Scientist: The target is a DUF695 domain-containing protein from unclassified Pelagibacteraceae, possibly just one domain of it.

Target sequence: MNFVGTTTYEGTKKDADELYSMFKDDLAKCTSSFEWAHIREGKMIFIANVTDEEKFYALFEDQRSKDWNAKFNAKDEAWKLEKIM

Starting antibody Fv: VH: DVQLQESGPSLVKPSQTLSLTCSVTGDSITSDSWSWIRKFPGNRLEYMGYVSYDGSATYNPSLKSRISITRDTSKNQYYLDLNSVTTEDTATYYCANWALEYWGQGTLVTVSA VL: DIVLTQSPATLSVTPGNSVSLSCRASQSIAFFLHWYQQKSHESPRLLIKAASFRASGIPSRFSGSGSGTDFTLSINSVETEDFGMYFCQQNAGLIYTFGGGTKLEIK

Predicted complex (target, then binder):
């Protein structure tokens, strides 16, 4: 795994499920592993093994992502991971 | 290949509505989101807004309620209407996709009495 | 609005030399910074996507670096066709903004 991120948003778990559904196939094209979970209503986390960083970064720039983020006042944070064990 | 071409008047009088058309070829207009950008004299670029792949539009707040961006999927075209123009709206107008990778050639619009 | 400040406004260079162009954002925009070239009477041409990824067909003498608020476009061994205007552009928000540009001219 080489990436982790969180998103806080003003919505429900169903809204986050719909976001994942919109990008599931796109994520499969640039990751060898993508796992995500609801932390709570209004917060979700992902961990991924990104194989194509340019395509992965492009998903955050995708107009569908930007429109969703604006609708739900979403704040994304992401970090690159260094394996220590 | 995707190609964009602006068309419309090159001269508009103050207080009138500036209306431009962007014709898109090489792909369906429903497969992307589409932008209008303008370049003022002096090389300042301003992003005006876009029409989304679902037909909704988002506008630069600096243009307030003066701007409208719409599309016609049957003609594979999208449009800019800018109301109540002044000489300060004199610029070269470009259409482009949302990622600003494909641009039209630009059309100079002069606002003058 | 996110303000992008480009410096210098004008950069004079002898062909064959290398240059760096600066773009600074008024707030963090992570990697959401793109570089464009515009020659006289032409449309803007995308050079660099997401701070560091060259667009298709862009020569390897162009490179981008930076993240957050400070970004650099580097041109190694400037060629005569490289003279013109260079703009940075951000897409961190829905409403994009552009820098004021850097003019690259022959010394």
């Amino acid at each position: 795994m080489n990436f982790v991120g969180t998103t806080t948003y003003e919505g429900t778990k169903k809204d986050a499920d719909e976001l994942y559904s919109m990008f599931k196939d796109d994520l499969a094209k640039c990751t060898s592993s993508f796992e995500w979970a609801h932390i709570r209503e209004g917060k979700m986390i992902f961990i991924a093994n990104v194989t194509d960083e340019e395509k992965f970064y492009a998903l955050f720039e995708d107009q569908r992502s930007k429109d969703w983020n604006a609708k739900f006042n979403a704040k994304d944070e992401a970090w690159k991971l260094e394996k220590i064990m | 290949d995707v190609q964009l071409q602006e068309s419309g008047p090159s001269l508009v009088k103050p207080s009138q509505t500036l209306s431009l058309t962007c014709s898109v070829t090489g792909d369906s207009i429903t497969s992307d989101s589409w932008s209008w950008i303008r370049k003022f004299p002096g090389n300042r670029l301003e992003y005006m807004g876009y029409v989304s792949y679902d037909g909704s539009a988002t506008y630069n707040p600096s243009l307030k309620s003066r701007i409208s961006i719409t599309r016609d999927t049957s003609k594979n075209q999208y449009y800019l209407d800018l109301n109540s123009v002044t000489t300060e709206d004199t610029a070269t107008y470009y259409c482009a996709n949302w990622a600003l990778e494909y641009w039209g050639q630009g059309t100079l619009v002069t606002v003058s009495a | 609005d996110i303000v992008l400040t480009q410096s210098p406004a004008t950069l004079s260079v002898t062909p064959g030399n290398s240059v760096s162009l600066s773009c600074r954002a008024s707030q963090s925009i992570a990697f959401f910074l793109h570089w464009y070239q515009q020659k006289s009477h032409e449309s803007p041409r995308l050079l660099i996507k997401a701070a560091s990824f060259r667009a298709s067909g862009i020569p390897s003498r162009f490179s981008g670096s930076g993240s957050g608020t400070d970004f650099t476009l580097s041109i190694n061994s400037v060629e005569t066709e490289d003279f013109g205007m260079y703009f940075c552009q951000q897409n961190a928000g829905l409403i994009y903004t552009f820098g004021g540009g850097t003019k690259l001219e022959i010394k």

All structures and binding effects here come from computation, with none measured.

The first trial is H:A99K, in CDR-H3, numbering each chain sequentially. What does the alanine touch, and what happens with lysine?

Colleague: H:A99 has no lasting contact with the target, whose residues I'll give without a prefix. With lysine, predicted affinity rises, so this becomes the template, the best design so far and the basis for the next replacement. H:K99 makes no stable contact either, while H:Y50 loses its hydrogen bond to D67 and L:N91 stops resting against E61. The contacts don't explain the gain, though a positive charge may suit this acidic surface from a distance.

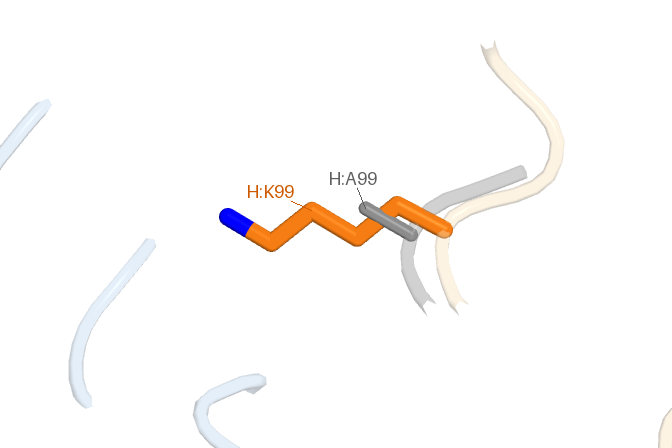
Close-up of H:A99K, with the old side chain gray and the new one orange; target residues, blue in these views, are too distant to appear here. These views use one predicted model apiece and draw its polar contacts as dashes; the text follows the consensus of the predictions, so the two can differ.

Scientist: What about L:F32Y, in CDR-L1?

Colleague: The phenylalanine lies against F60 and E61. Tyrosine is predicted to be advantageous and joins the template. Its ring keeps the same partners, so the contacts show no clear cause. Plausibly, it preserves the aromatic fit while offering a hydroxyl to polar groups nearby.

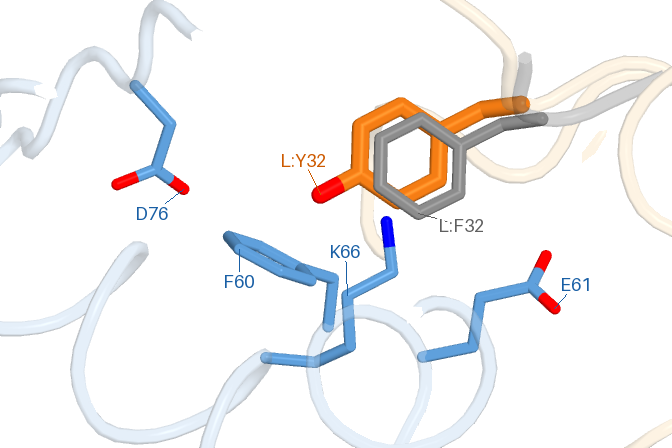
L:F32Y with target residues F60, E61, K66 and D76.

Scientist: And H:S52E, in CDR-H2?

Colleague: In the template, that serine hydrogen-bonds to Q63. Computed binding goes down sharply with glutamate, and the serine stays. The variant has no reliable docked position, so I can't describe its contacts. A longer, negative side chain may be hard to fit beside Q63, especially with acidic D67 nearby.

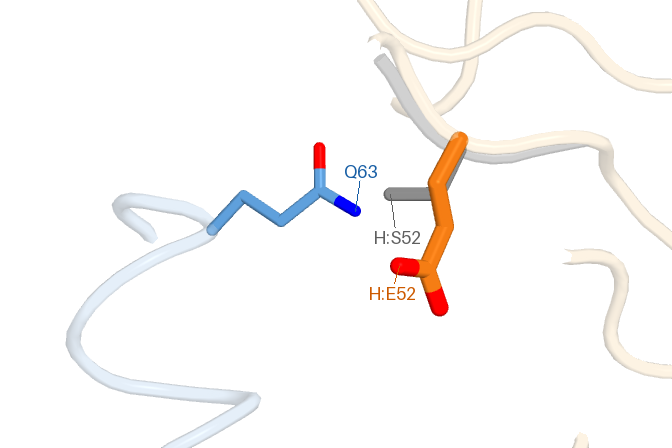
H:S52E laid onto the earlier design's pose, with target residue Q63.

Scientist: How does L:G93Q fare, in CDR-L3?

Colleague: The glycine only grazes K66. Predicted affinity falls steeply, so the replacement is dropped. The glutamine meets K75, L:Y32 gains packing and a hydrogen bond with D76, and L:A50 reaches Y57. But L:A92 loses its backbone hydrogen bond to K66, L:L94 comes away from K66, and H:S52 no longer bonds to Q63. I infer that a side chain here disturbs the loop's fit, and that the new contacts are poor compensation.

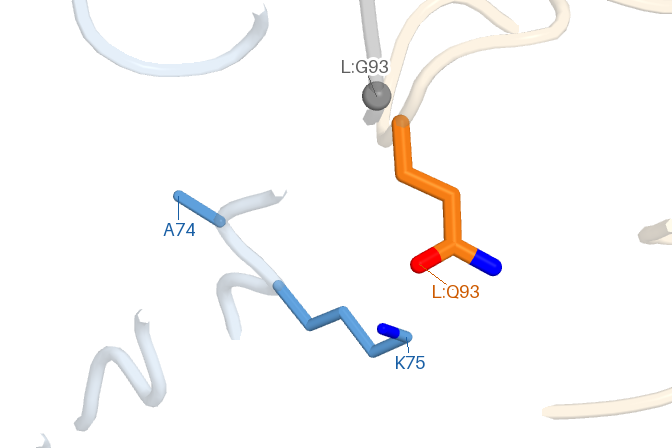
L:G93Q, with the old binder laid onto the new pose and target residues A74 and K75.

Scientist: What does L:F53I do in CDR-L2?

Colleague: L:F53 sits against E53, E54 and Y57 on a target helix. Isoleucine is predicted to be very damaging, and the template keeps phenylalanine. The complex can't be modelled with confidence. Both residues are hydrophobic, so shape probably matters: a flat ring can cover Y57 and the glutamates' carbon chains in a way a shorter, branched group cannot.

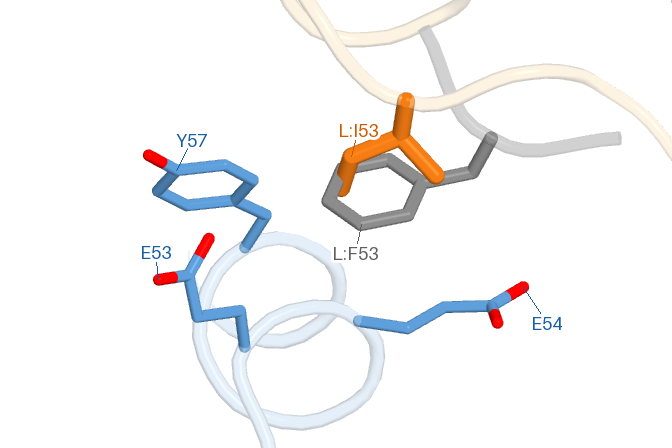
L:F53I with target residues E53, E54 and Y57.

Scientist: Back in CDR-L3, what comes of L:A92L?

Colleague: The alanine hydrogen-bonds to K66 through its backbone. With leucine, computed binding goes up, and the replacement is carried forward. That bond survives and the L:G93 backbone now bonds to K66 too, although L:N91 loses a hydrogen bond to E61. Leucine gains no side-chain partner on the target, so it may help by settling the loop into a shape that presents its backbone to K66.

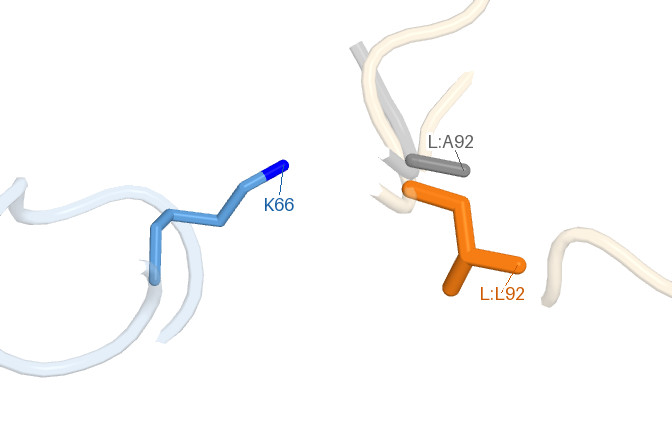
L:A92L with target residue K66.

Scientist: Suppose the heavy chain takes H:S52I.

Colleague: The serine is still bonded to Q63. Predicted affinity falls, and the template is unchanged. Isoleucine leans against Q63 but has no hydroxyl to offer it. H:S33 also loses its hydrogen bond to Q63, H:Y53 loses contact with that residue, and L:Y32 gives up a hydrogen bond it has been making to the F60 backbone. In exchange, H:Y50 bonds to D67, H:W98 bonds to the E61 backbone and L:Y32 touches K66. The small polar arrangement around Q63 seems to be worth more than those gains.

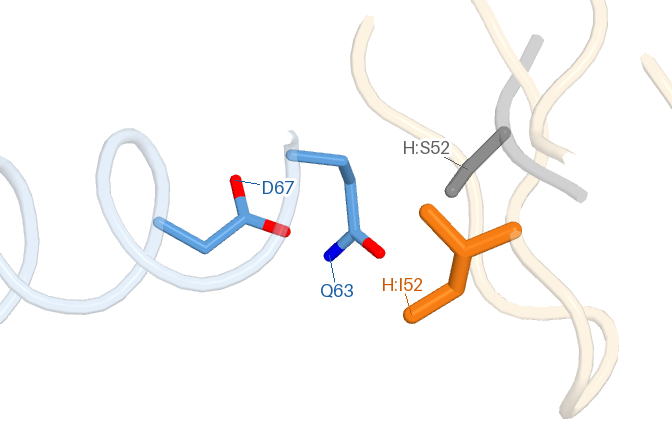
H:S52I with target residues Q63 and D67.

Scientist: What happens with L:G93N?

Colleague: The glycine now has its backbone hydrogen bond to K66. Asparagine sends computed binding far down and is not kept. No trustworthy pose emerges, so the reason is a guess, but as with glutamine, the loop may lack room for a side chain or need a conformation that glycine adopts more easily.

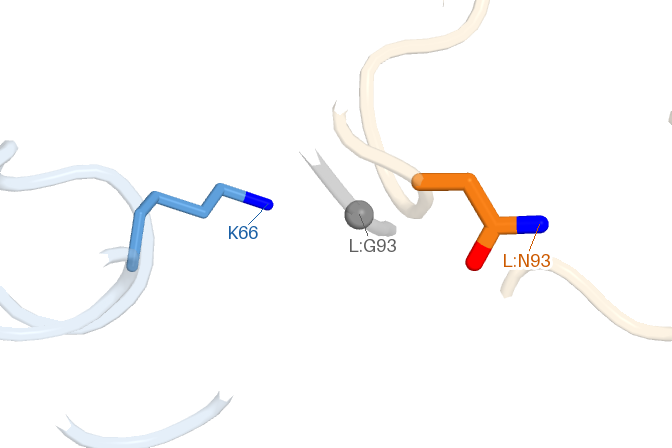
L:G93N with target residue K66.

Scientist: And a nonpolar residue at that position, L:G93V?

Colleague: It replaces the same K66-bonded glycine and is predicted to be severely damaging, so glycine remains. Valine has no persistent contact with the target. L:Y32 loses its bond to the F60 backbone and L:L94 leaves A70, while L:N91 regains its bond to E61. Polar and nonpolar side chains both fare badly, which points to geometry as the problem.

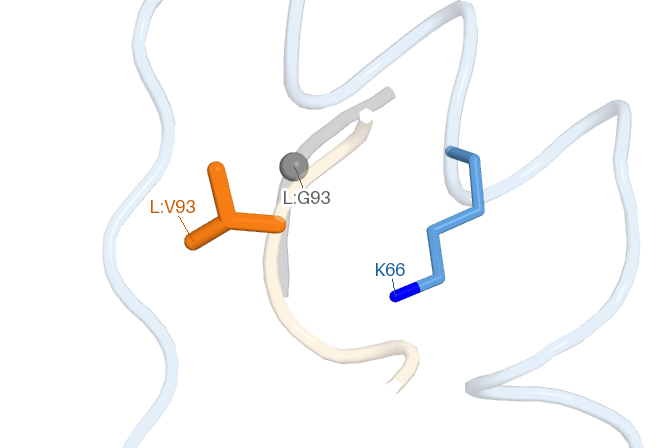
L:G93V with target residue K66.

Scientist: L:G93A adds only a methyl group. What is the result?

Colleague: Again the contact at stake is the backbone bond to K66. Predicted affinity falls, though less than with the larger residues, and alanine is set aside. L:N91 bonds to E61, but position 93 no longer holds the target steadily. Apparently even a methyl is enough to upset the backbone's approach to K66.

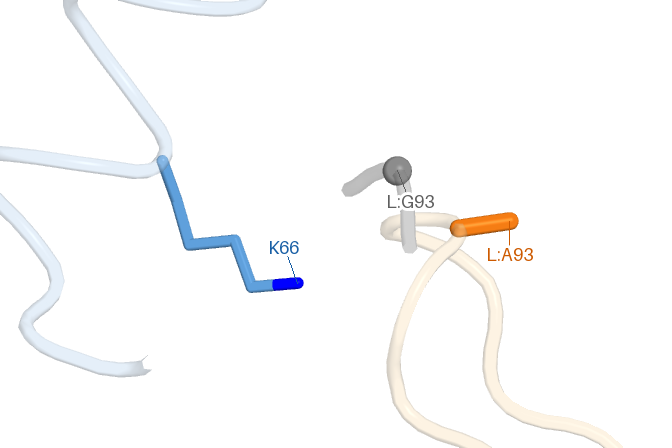
L:G93A with target residue K66.

Scientist: How about H:Y53F, in CDR-H2?

Colleague: The tyrosine rests against Q63. Phenylalanine is predicted to be tolerated, with binding about level, so the template keeps tyrosine. The new ring lies against Q63 too, and L:N91 picks up its bond to E61. The ring probably does the work here, with little help from the hydroxyl.

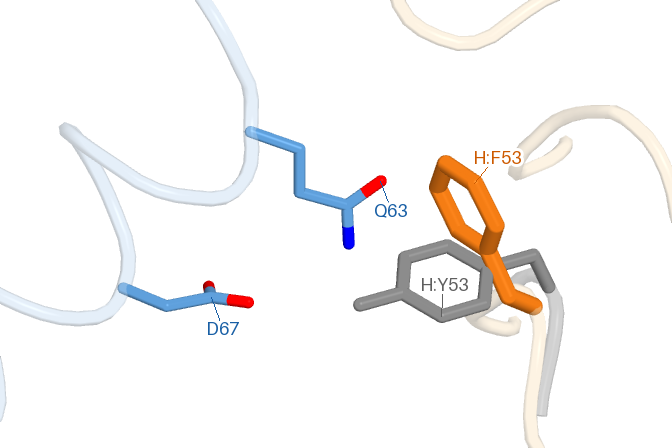
H:Y53F with target residues Q63 and D67.

Scientist: What does H:S52E give now that the template carries L:A92L?

Colleague: The serine has the same hydrogen bond to Q63. Computed binding again goes down a long way, and glutamate is left out. Once more the docking is too uncertain to read. Taken with isoleucine, this suggests the site prefers a small hydrogen-bonding residue, and that negative charge may add a further penalty.

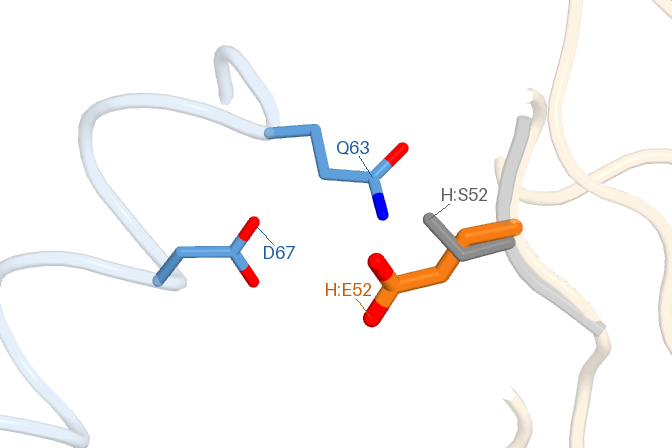
H:S52E laid onto the earlier design's pose, with target residues Q63 and D67.

Scientist: In CDR-H1, what is the effect of H:S33R?

Colleague: This serine also hydrogen-bonds to Q63. Predicted affinity falls heavily, and the template stays as it is. There is no dependable pose to inspect. Arginine might seem a match for nearby D62 and D67, but it is probably too bulky for a place where serine already reaches the target.

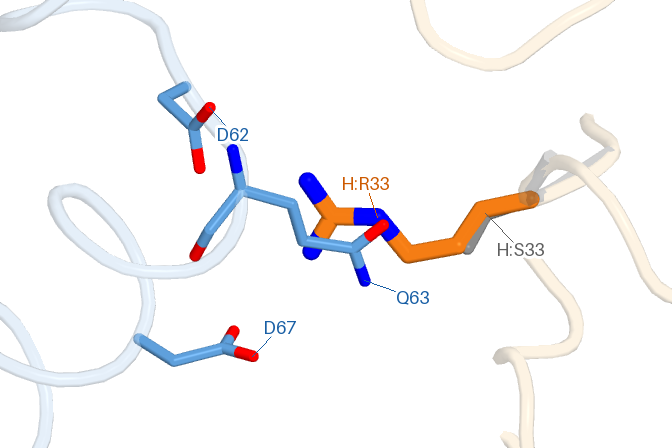
H:S33R laid onto the earlier design's pose, with target residues D62, Q63 and D67.

Scientist: And the light chain's position 52, in CDR-L2, with L:S52K?

Colleague: That serine has no regular partner on the target. Lysine is predicted to be advantageous and enters the template. It forms a salt bridge with E53 and lies along Y57, although it also comes close to the like charge of K80. Its length seems to bring an unused position within reach of the helix, with the new attraction and packing outweighing any repulsion.

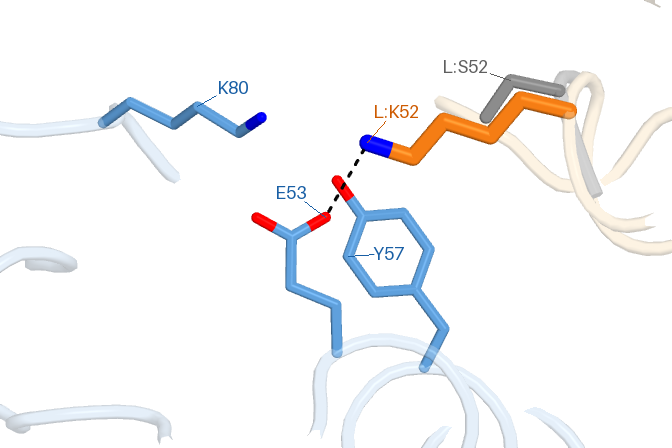
L:S52K with target residues E53, Y57 and K80.

Scientist: What about L:Y32F, which restores the starting residue?

Colleague: In this template the tyrosine sits against F60 and E61 and hydrogen-bonds to the F60 backbone. With phenylalanine, computed binding goes down, so tyrosine is retained. The ring still meets F60 and E61 and adds K66, and L:N91 bonds to E61, but the bond to F60 is gone. That agrees with the earlier swap in the other direction and suggests the hydroxyl is useful here, unlike the one on H:Y53.

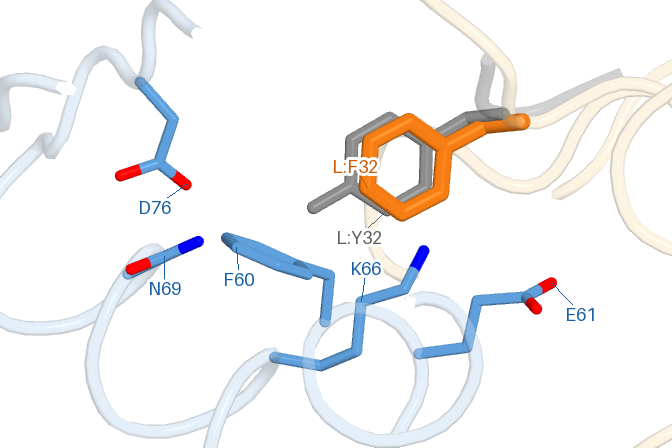
L:Y32F with target residues F60, E61, K66, N69 and D76.

Scientist: Which design comes out best overall?

Colleague: The one carrying H:A99K, L:F32Y, L:A92L and L:S52K. Its predicted affinity is far above that of the starting design, and its interface is modelled with confidence.

Final sequence: VH: DVQLQESGPSLVKPSQTLSLTCSVTGDSITSDSWSWIRKFPGNRLEYMGYVSYDGSATYNPSLKSRISITRDTSKNQYYLDLNSVTTEDTATYYCANWKLEYWGQGTLVTVSA VL: DIVLTQSPATLSVTPGNSVSLSCRASQSIAFYLHWYQQKSHESPRLLIKAAKFRASGIPSRFSGSGSGTDFTLSINSVETEDFGMYFCQQNLGLIYTFGGGTKLEIK

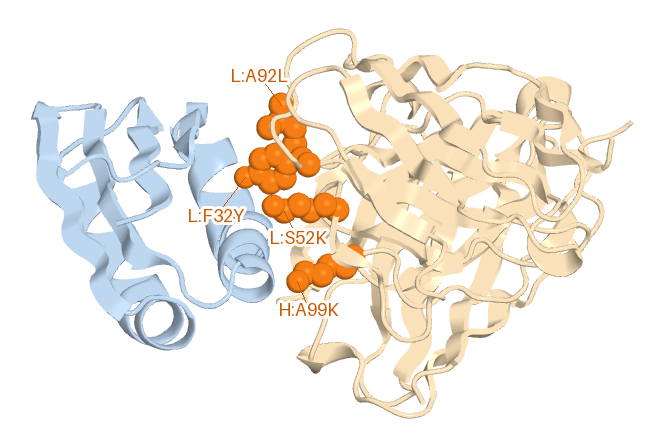
The whole final complex, with the target pale blue, the binder pale orange and the side chains that differ from the start as orange spheres.

Scientist: So what does this target want from a binder?

Colleague: The predictions favor a binder that covers the mostly helical stretch from E53 to A70. At the acidic end, they favor lysines that reach the glutamates, L:K52 for E53 and the framework's L:K49 for E54. Around Y57 and F60 they favor aromatic rings: L:F31, L:F53 and L:Y32, the last with its hydroxyl intact.

K66 is held by the backbone of L:N91, L:L92 and L:G93, where leucine is favored at 92 and glycine beats every alternative tried at 93. L:L94 adds contact with K66 and A70. Q63 suits the small hydroxyl side chains of H:S33 and H:S52, flanked by H:W98 and either tyrosine or phenylalanine at H:53. Lysine is also favored at H:99, without a direct contact to explain it. L:F31, L:K49, L:N91, L:L94 and H:W98 are never varied, so their roles rest on the modelled contacts alone.

The predictions argue against adding a side chain at L:93, trading the L:F53 ring for a branched group, or putting bulky or charged residues in place of the serines beside Q63. Positive charge looks helpful only where there is room for it.